Fitting a nanobody to a Vibrio type III secretion protein

The site on this Vibrio type III secretion protein mixes nonpolar side chains with charged groups and exposed loop backbone. A binder has to cover the nonpolar surface while compensating any polar group that it cuts off from water. The structures and binding outcomes described here all come from computation, with no experimental measurement behind them.

The target sequence is: MIERLIAMGYLDTDSASDDSQWQGQCASRRLRWLQSEHYVTIGMQIEPPQNRLWSTQASLVLAVCEEGWDCSLENRDDEWVLWRCYPNKLDDEALISSIKMQLALSRYLEQELLKPVPASKPRIWRSKL

The starting nanobody is: QVQLVESGGGLVQAGGSLRLSCAASGFTSSIYRMAWFRRAPGKEREFVAAIDWNNGRLFYTDSVKGRFTISRDHAKNTVSLQMNSLRPEDTAVYYCAALEKRNEGGIPGPYGYWGQGTRVTVSA

Folding the sequences together gives this model.
């Protein structure tokens, strides 16, 4: 699965440093992954704002949104990681769609979660509240 | 600017071989990778094979490994796909594509330059 992401131009491993735990980038976001027999687990770096409520609010988003059900947050070595588990045999369309969703969630948690919601803008993930 | 022209498609019996070629014009040092994609009737476009232009790193989808070989010719700015042991399920329109150099801050998005395609039909 990782080789297909590289070949299709979504994952860049040439920028990875030997002295970094990050193995590549996707749309300027640092990645690492764990390959197993049936799954690959992809972790995306999150650099959240310094706010004591962030981890609680991020965990709530993951719990209530379908996009977050296969995801988990981890704080490892002072770095936040959004993990998602993927079956090895996704077709190209499903793989691309899923990676784009994980990227979008990563961006939302990092940059949008704690921002005020404009009155005229729908909150897609919060429309179920 | 960059224009891609495929050739070499046609009708072939199962077990046969074809060689596709893609000629690039307007090619600059910005091209990072060249690839073949295919679209079977009624299906989505899928990745087949790619080659990094400078270092020659190879990529193949699992269904074509050991049967297809991608190669490049720097002097002619061409990429070729040798397709051996063809199967009816390889029937598709084959597209040449080029990936431009990485933009600032990460990898480029999807392939930005596409040929018009060449039809490959594999009869049983």
């Amino acid at each position: 699965m990782i080789e297909r992401l590289i070949a299709m131009g979504y994952l860049d491993t040439d920028s990875a440093s030997d002295d970094s735990q990050w193995q590549g980038q996707c749309a300027s976001r640092r990645l690492r992954w764990l390959q197993s027999e049936h799954y690959v687990t992809i972790g995306m770096q999150i650099e959240p704002p310094q706010n004591r409520l962030w981890s609680t609010q991020a965990s709530l988003v993951l719990a209530v949104c379908e996009e977050g059900w296969d995801c988990s947050l981890e704080n490892r070595d002072d770095e936040w990681v959004l993990w998602r588990c993927y079956p090895n045999k996704l077709d190209d369309e499903a793989l691309i769609s899923s990676i784009k969703m994980q990227l979008a969630l990563s961006r939302y948690l990092e940059q949008e979660l704690l921002k005020p919601v404009p009155a005229s803008k729908p909150r897609i993930w919060r429309s179920k509240l | 600017q960059v224009q891609l022209v495929e050739s070499g498609g046609g009708l072939v019996q199962a077990g046969g071989s074809l060689r596709l070629s893609c000629a690039a014009s307007g090619f600059t040092s910005s091209i990072y990778r060249m690839a073949w994609f295919r679209r079977a009737p009624g299906k989505e476009r899928e990745f087949v094979a790619a080659i990094d232009w400078n270092n020659g790193r190879l990529f193949y989808t699992d269904s074509v490994k050991g049967r297809f070989t991608i190669s490049r010719d720097h002097a002619k700015n061409t990429v070729s796909l040798q397709m051996n042991s063809l199967r009816p399920e390889d029937t598709a329109v084959y597209y040449c594509a080029a990936l431009e150099k990485r933009n600032e801050g990460g990898i480029p998005g999807p392939y930005g330059y596409w040929g018009q395609g060449t039809r490959v039909t594999v009869s049983a």

Residues are numbered sequentially along each chain, not by an antibody scheme. At the start, binder Arg33, Phe47, Phe59 and Tyr111 gather around the target's helical Ile6, Ala7 and Met8. Each variant is made from and compared with the reference, the best design so far.

The first variant changes glutamate 104 to valine and isoleucine 107 to tyrosine, two CDR3 residues with no consistent target contact. The modelled interaction gets much stronger, and this becomes the reference. Val104 lies against target Asp12, Tyr107 meets target Tyr10 and Lys100, and binder Gly105 gains backbone hydrogen bonds to target Gly9 and Ala27. Removing a negative charge beside an acidic loop may help CDR3 settle, though the substitutions are not separated.

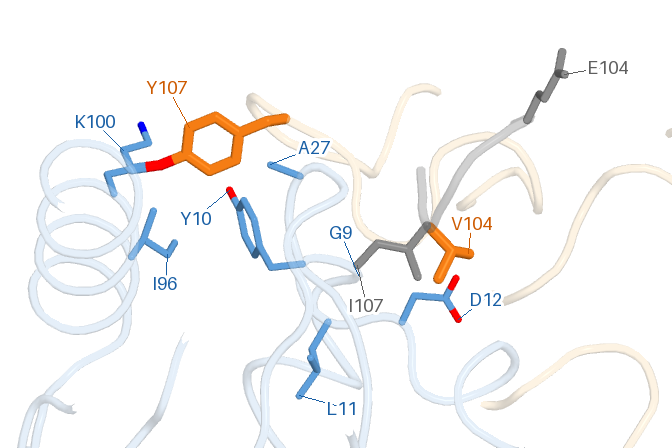
Glutamate 104 to valine and isoleucine 107 to tyrosine near target Tyr10, Asp12 and Lys100, with the old binder overlaid on the new pose, old side chains gray, new ones orange and target residues blue. Throughout, dashed lines are the polar contacts of just the one model drawn; some don't hold up in repeat predictions, and the text doesn't count them.

Next come alanine 50 to methionine in CDR2 and glycine 109 to methionine in CDR3. The original residues graze target Ala7 and Tyr10, respectively. Predicted binding is about the same, so the reference stays. Met50 rests on Ala7, but binder Phe59 trades target Ile6 for Glu3 and Arg4, and binder Tyr32 loses its bond to target Asp14. Gains and losses may cancel.

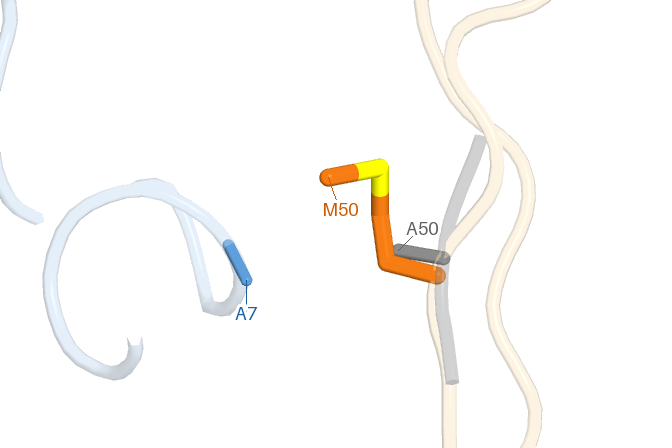
Alanine 50 to methionine beside target Ala7.

Valine 104 to alanine and tyrosine 107 to phenylalanine trim the side chains touching target Asp12, Tyr10 and Lys100. The modelled interaction hardly changes, and the pair is not kept. Ala104 still touches Asp12, while Phe107 adds target Cys26, Ile99 and Leu103, so wider contact brings no net benefit here.

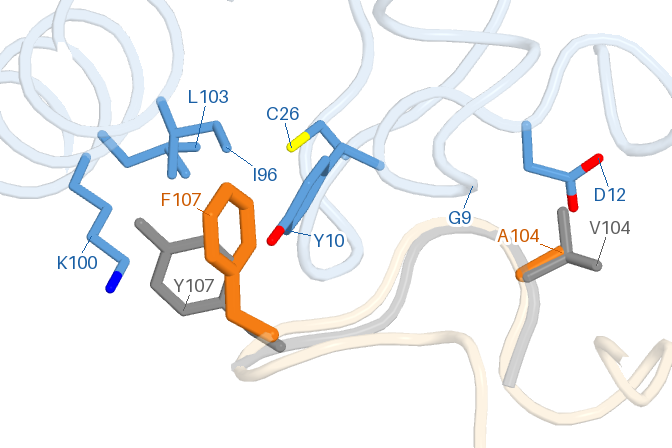
Valine 104 to alanine and tyrosine 107 to phenylalanine near target Tyr10, Asp12 and Leu103.

Another variant combines tyrosine 32 to asparagine in CDR1 with tyrosine 111 to glutamate in CDR3. Tyr32 hydrogen-bonds to target Asp14, while Tyr111 bonds to the backbone of target Ala7 and rests on Met8. This is a far poorer predicted binder, with no reliable bound arrangement. Glutamate cannot donate tyrosine's hydrogen bond, which may contribute.

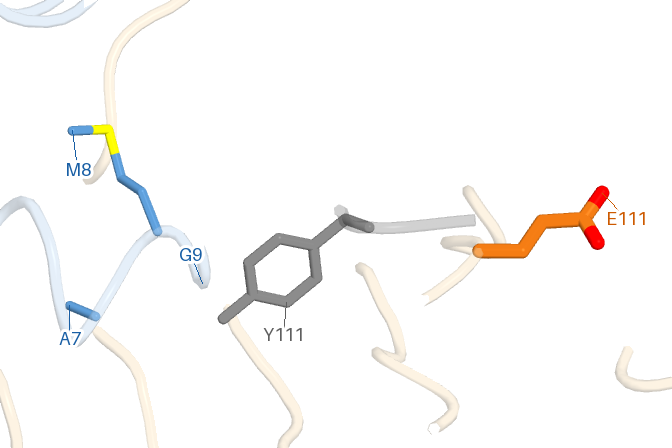
Tyrosine 111 to glutamate, overlaid on the earlier pose, by target Ala7 and Met8.

Tyrosine 32 to asparagine is also paired with arginine 57 to tyrosine, replacing a CDR2 residue that forms a salt bridge with target Glu3. Predicted binding falls sharply, and the nanobody's placement becomes uncertain. Disturbing two polar links to acidic residues at once may be too costly.

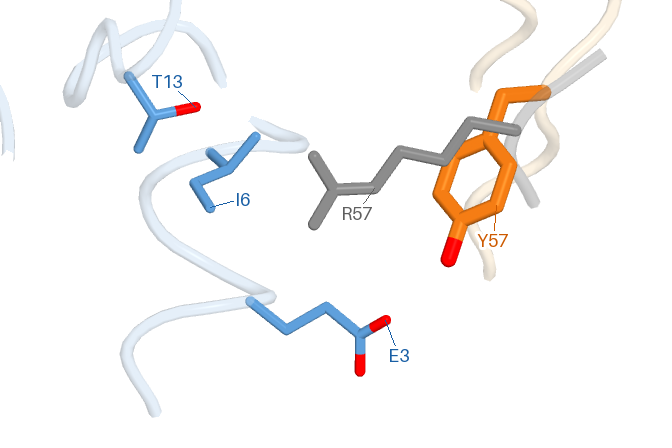
Arginine 57 to tyrosine near target Glu3, Ile6 and Thr13.

Within CDR1, tyrosine 32 to tryptophan accompanies arginine 33 to lysine. Tyr32 bonds to target Asp14, and Arg33 bonds to the backbone of target Ile6 and touches Ala7. The variant is predicted to bind much worse, and its contacts cannot be assigned. Tryptophan may crowd the site, or lysine may lack arginine's reach.

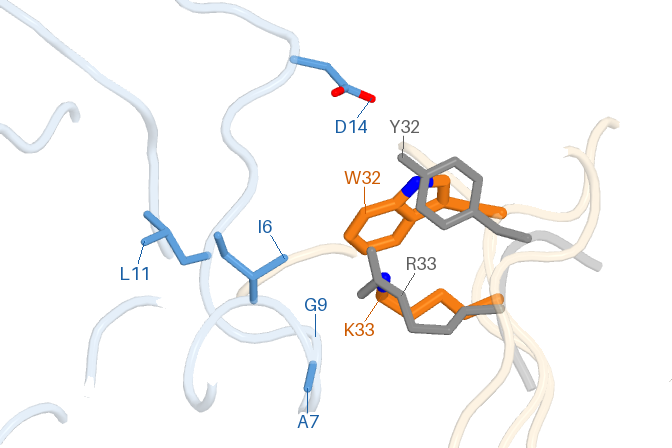
Tyrosine 32 to tryptophan and arginine 33 to lysine near target Ile6, Ala7 and Asp14.

Tyrosine 107 to phenylalanine is now made alone, at the ring touching target Tyr10 and Lys100. The result is a better predicted binder and the new reference. Phe107 keeps those neighbors and adds target Cys26, Ile96 and Leu103. This largely nonpolar pocket probably suits a ring without a hydroxyl, and alanine at 104 apparently offset that benefit earlier.

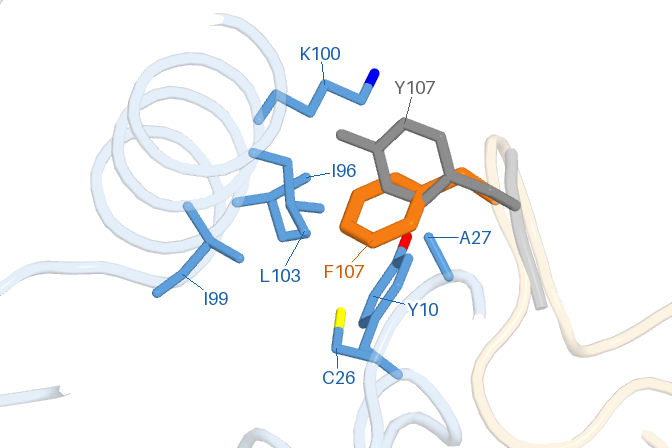
Tyrosine 107 to phenylalanine among target Tyr10, Cys26, Ile96, Lys100 and Leu103.

Valine 104 to arginine and glycine 109 to glutamate alter one residue lying on target Asp12 and another skimming Tyr10. The modelled interaction gets stronger, and both are carried forward. Arg104 keeps the Asp12 contact and forms a salt bridge with target Asp14, whereas Glu109 makes no lasting contact. Charge pairing is the likelier explanation, although arginine is not tested alone.

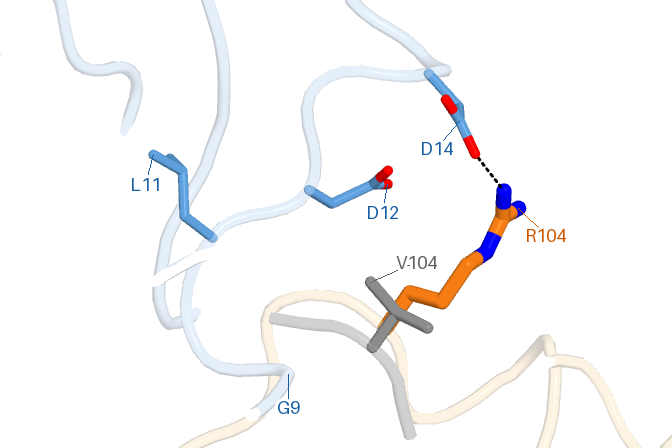
Valine 104 to arginine near target Asp12 and Asp14.

The next substitutions are asparagine 103 to leucine and proline 110 to tyrosine, both in CDR3. Asn103 only brushes target Gly9, while Pro110 sits against Gly9 and Tyr10. A much poorer predicted binder results, with no dependable pose. Tyrosine may be too bulky this close to the target loop.

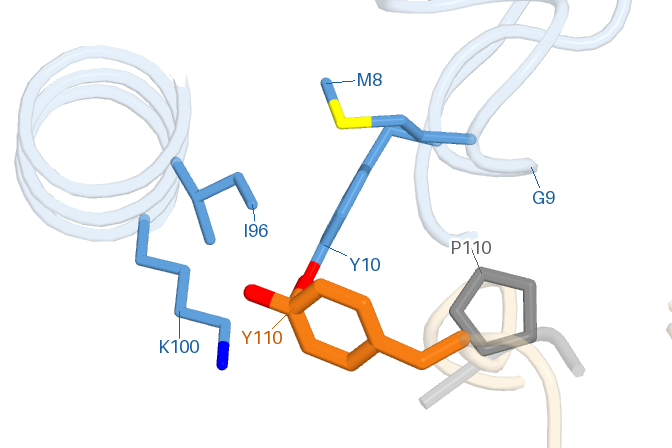
Proline 110 to tyrosine near target Met8, Gly9 and Tyr10.

Glycine 105 to phenylalanine with proline 110 to valine replaces the same proline and the glycine whose backbone bonds to target Gly9 and Ala27. The modelled interaction gets far weaker, and the complex is poorly defined. Glycine and proline both have unusual backbone preferences, so either substitution could distort CDR3.

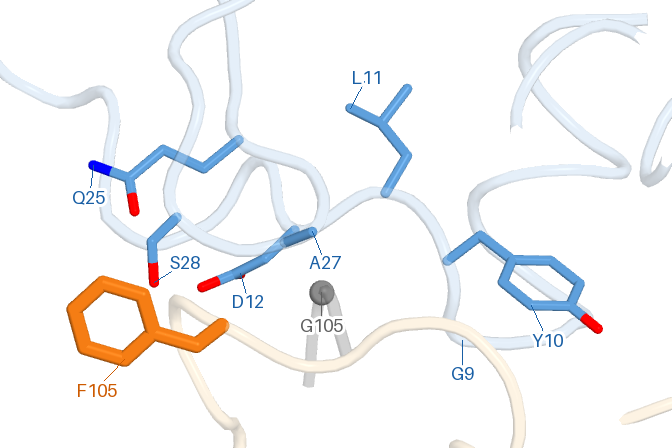
Glycine 105 to phenylalanine, overlaid on the earlier pose, near target Gly9 and Ala27.

Proline 108 to serine is combined with tyrosine 111 to lysine. The Pro108 backbone bonds to target Tyr10, and Tyr111 engages target Ala7 and Met8. This variant is predicted to bind far worse and cannot be placed with confidence. Serine may loosen the loop, and flexible, charged lysine is probably a poor replacement for a ring against methionine.

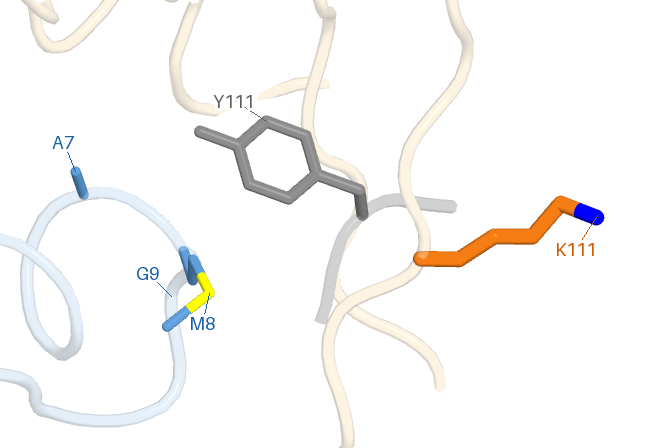
Tyrosine 111 to lysine beside target Ala7, Met8 and Gly9.

Arginine 33 to tryptophan and phenylalanine 107 to aspartate affect, respectively, the contacts with target Ile6 and Ala7 and the pocket around target Ile96 and Leu103. Predicted binding drops steeply, leaving no trustworthy pose. Burying a carboxylate among nonpolar groups is probably costly, and losing arginine's hydrogen bond may add to the penalty.

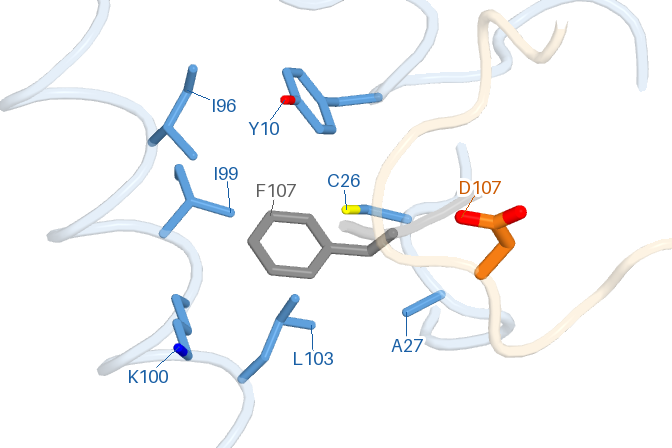
Phenylalanine 107 to aspartate, overlaid on the earlier pose, among target Tyr10, Ile96 and Leu103.

Tyrosine 32 to methionine and glycine 106 to arginine replace a partner of target Asp14 and a CDR3 residue that grazes target Gly9 and Tyr10. The modelled interaction is essentially unchanged, and the reference stands. Both new residues touch the target only lightly. The Tyr32 hydrogen bond thus seems dispensable here, perhaps because binder Arg104 also engages Asp14.

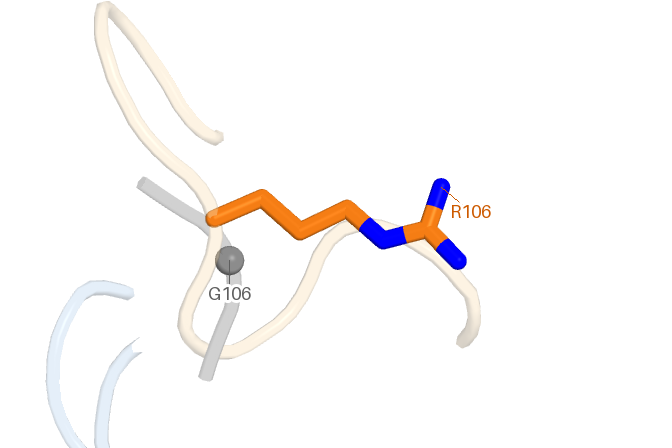
Glycine 106 to arginine, with no target residue near enough to draw.

Glycine 105 to leucine and tyrosine 111 to methionine change two residues that hydrogen-bond to the target's backbone. The variant is a far poorer predicted binder. Leu105 contacts target Asp12 and Gln25, and Met111 still touches target Met8, but the bonds to target Gly9, Ala27 and Ala7 are gone. Added packing apparently cannot replace them.

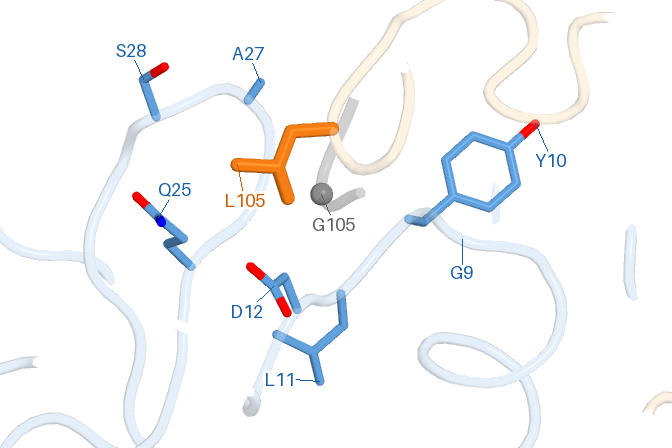
Glycine 105 to leucine near target Gly9, Asp12, Gln25 and Ala27.

Phenylalanine 107 to isoleucine replaces the ring lying among target Tyr10, Ile96, Lys100 and Leu103. Predicted binding holds about level, and phenylalanine stays. Ile107 touches target Tyr10, Ala27 and Leu103, while binder Pro108 gains a backbone hydrogen bond to target Lys100. The pocket seems to accept either nonpolar shape, which hints that the first variant owed more to position 104.

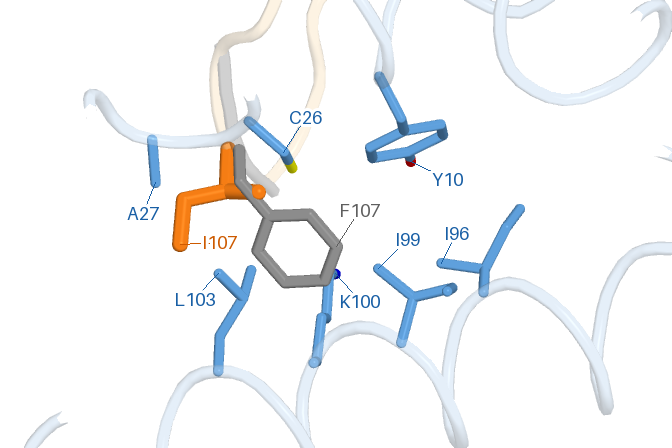
Phenylalanine 107 to isoleucine among target Tyr10, Ala27, Lys100 and Leu103.

Proline 110 to isoleucine changes only the residue resting on target Gly9 and Tyr10. The modelled interaction gets much weaker. Ile110 touches the same two residues, so the contacts do not explain the loss. Proline's ring may hold CDR3 in a favorable shape, which would also fit the variants carrying tyrosine or valine here.

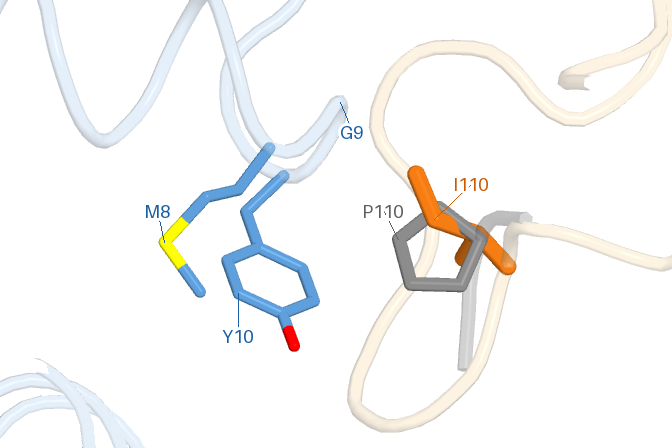
Proline 110 to isoleucine beside target Met8, Gly9 and Tyr10.

The best design overall carries glutamate 104 to arginine, isoleucine 107 to phenylalanine and glycine 109 to glutamate. It is predicted to bind far better than the start, with a confidently modelled interface.

Its sequence is: QVQLVESGGGLVQAGGSLRLSCAASGFTSSIYRMAWFRRAPGKEREFVAAIDWNNGRLFYTDSVKGRFTISRDHAKNTVSLQMNSLRPEDTAVYYCAALEKRNRGGFPEPYGYWGQGTRVTVSA

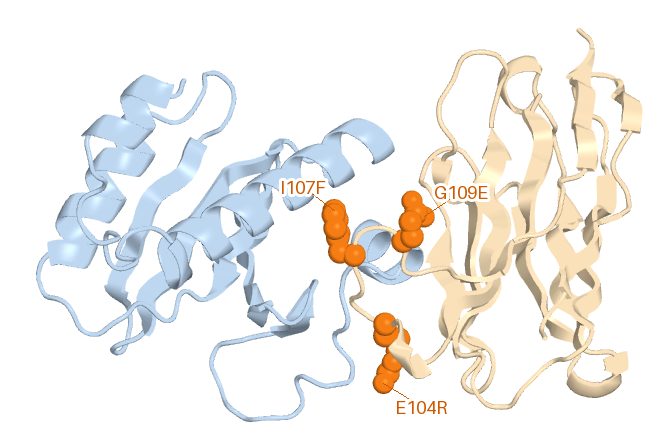
The final complex, with the target pale blue, the binder pale orange and side chains that differ from the start as orange spheres.

The predictions favor a binder that pairs with the target's exposed backbone and matches the chemistry on either side. Position 104 does best with a positive side chain facing target Asp12 and Asp14, and position 107 with nonpolar phenylalanine or isoleucine beside target Tyr10 and Leu103. Binder Arg33, Phe47, Phe59 and Tyr111 cover the target helix from Ile6 to Met8. Binder Pro110 is the clearest residue to preserve, followed by Gly105, Tyr111 and Arg33, whose evidence comes from paired substitutions. Positions 50, 106 and 109 appear more tolerant. The models argue against negative charge at 104 or 107, bulk at 105, and trading hydrogen bonds to the target's backbone for extra packing.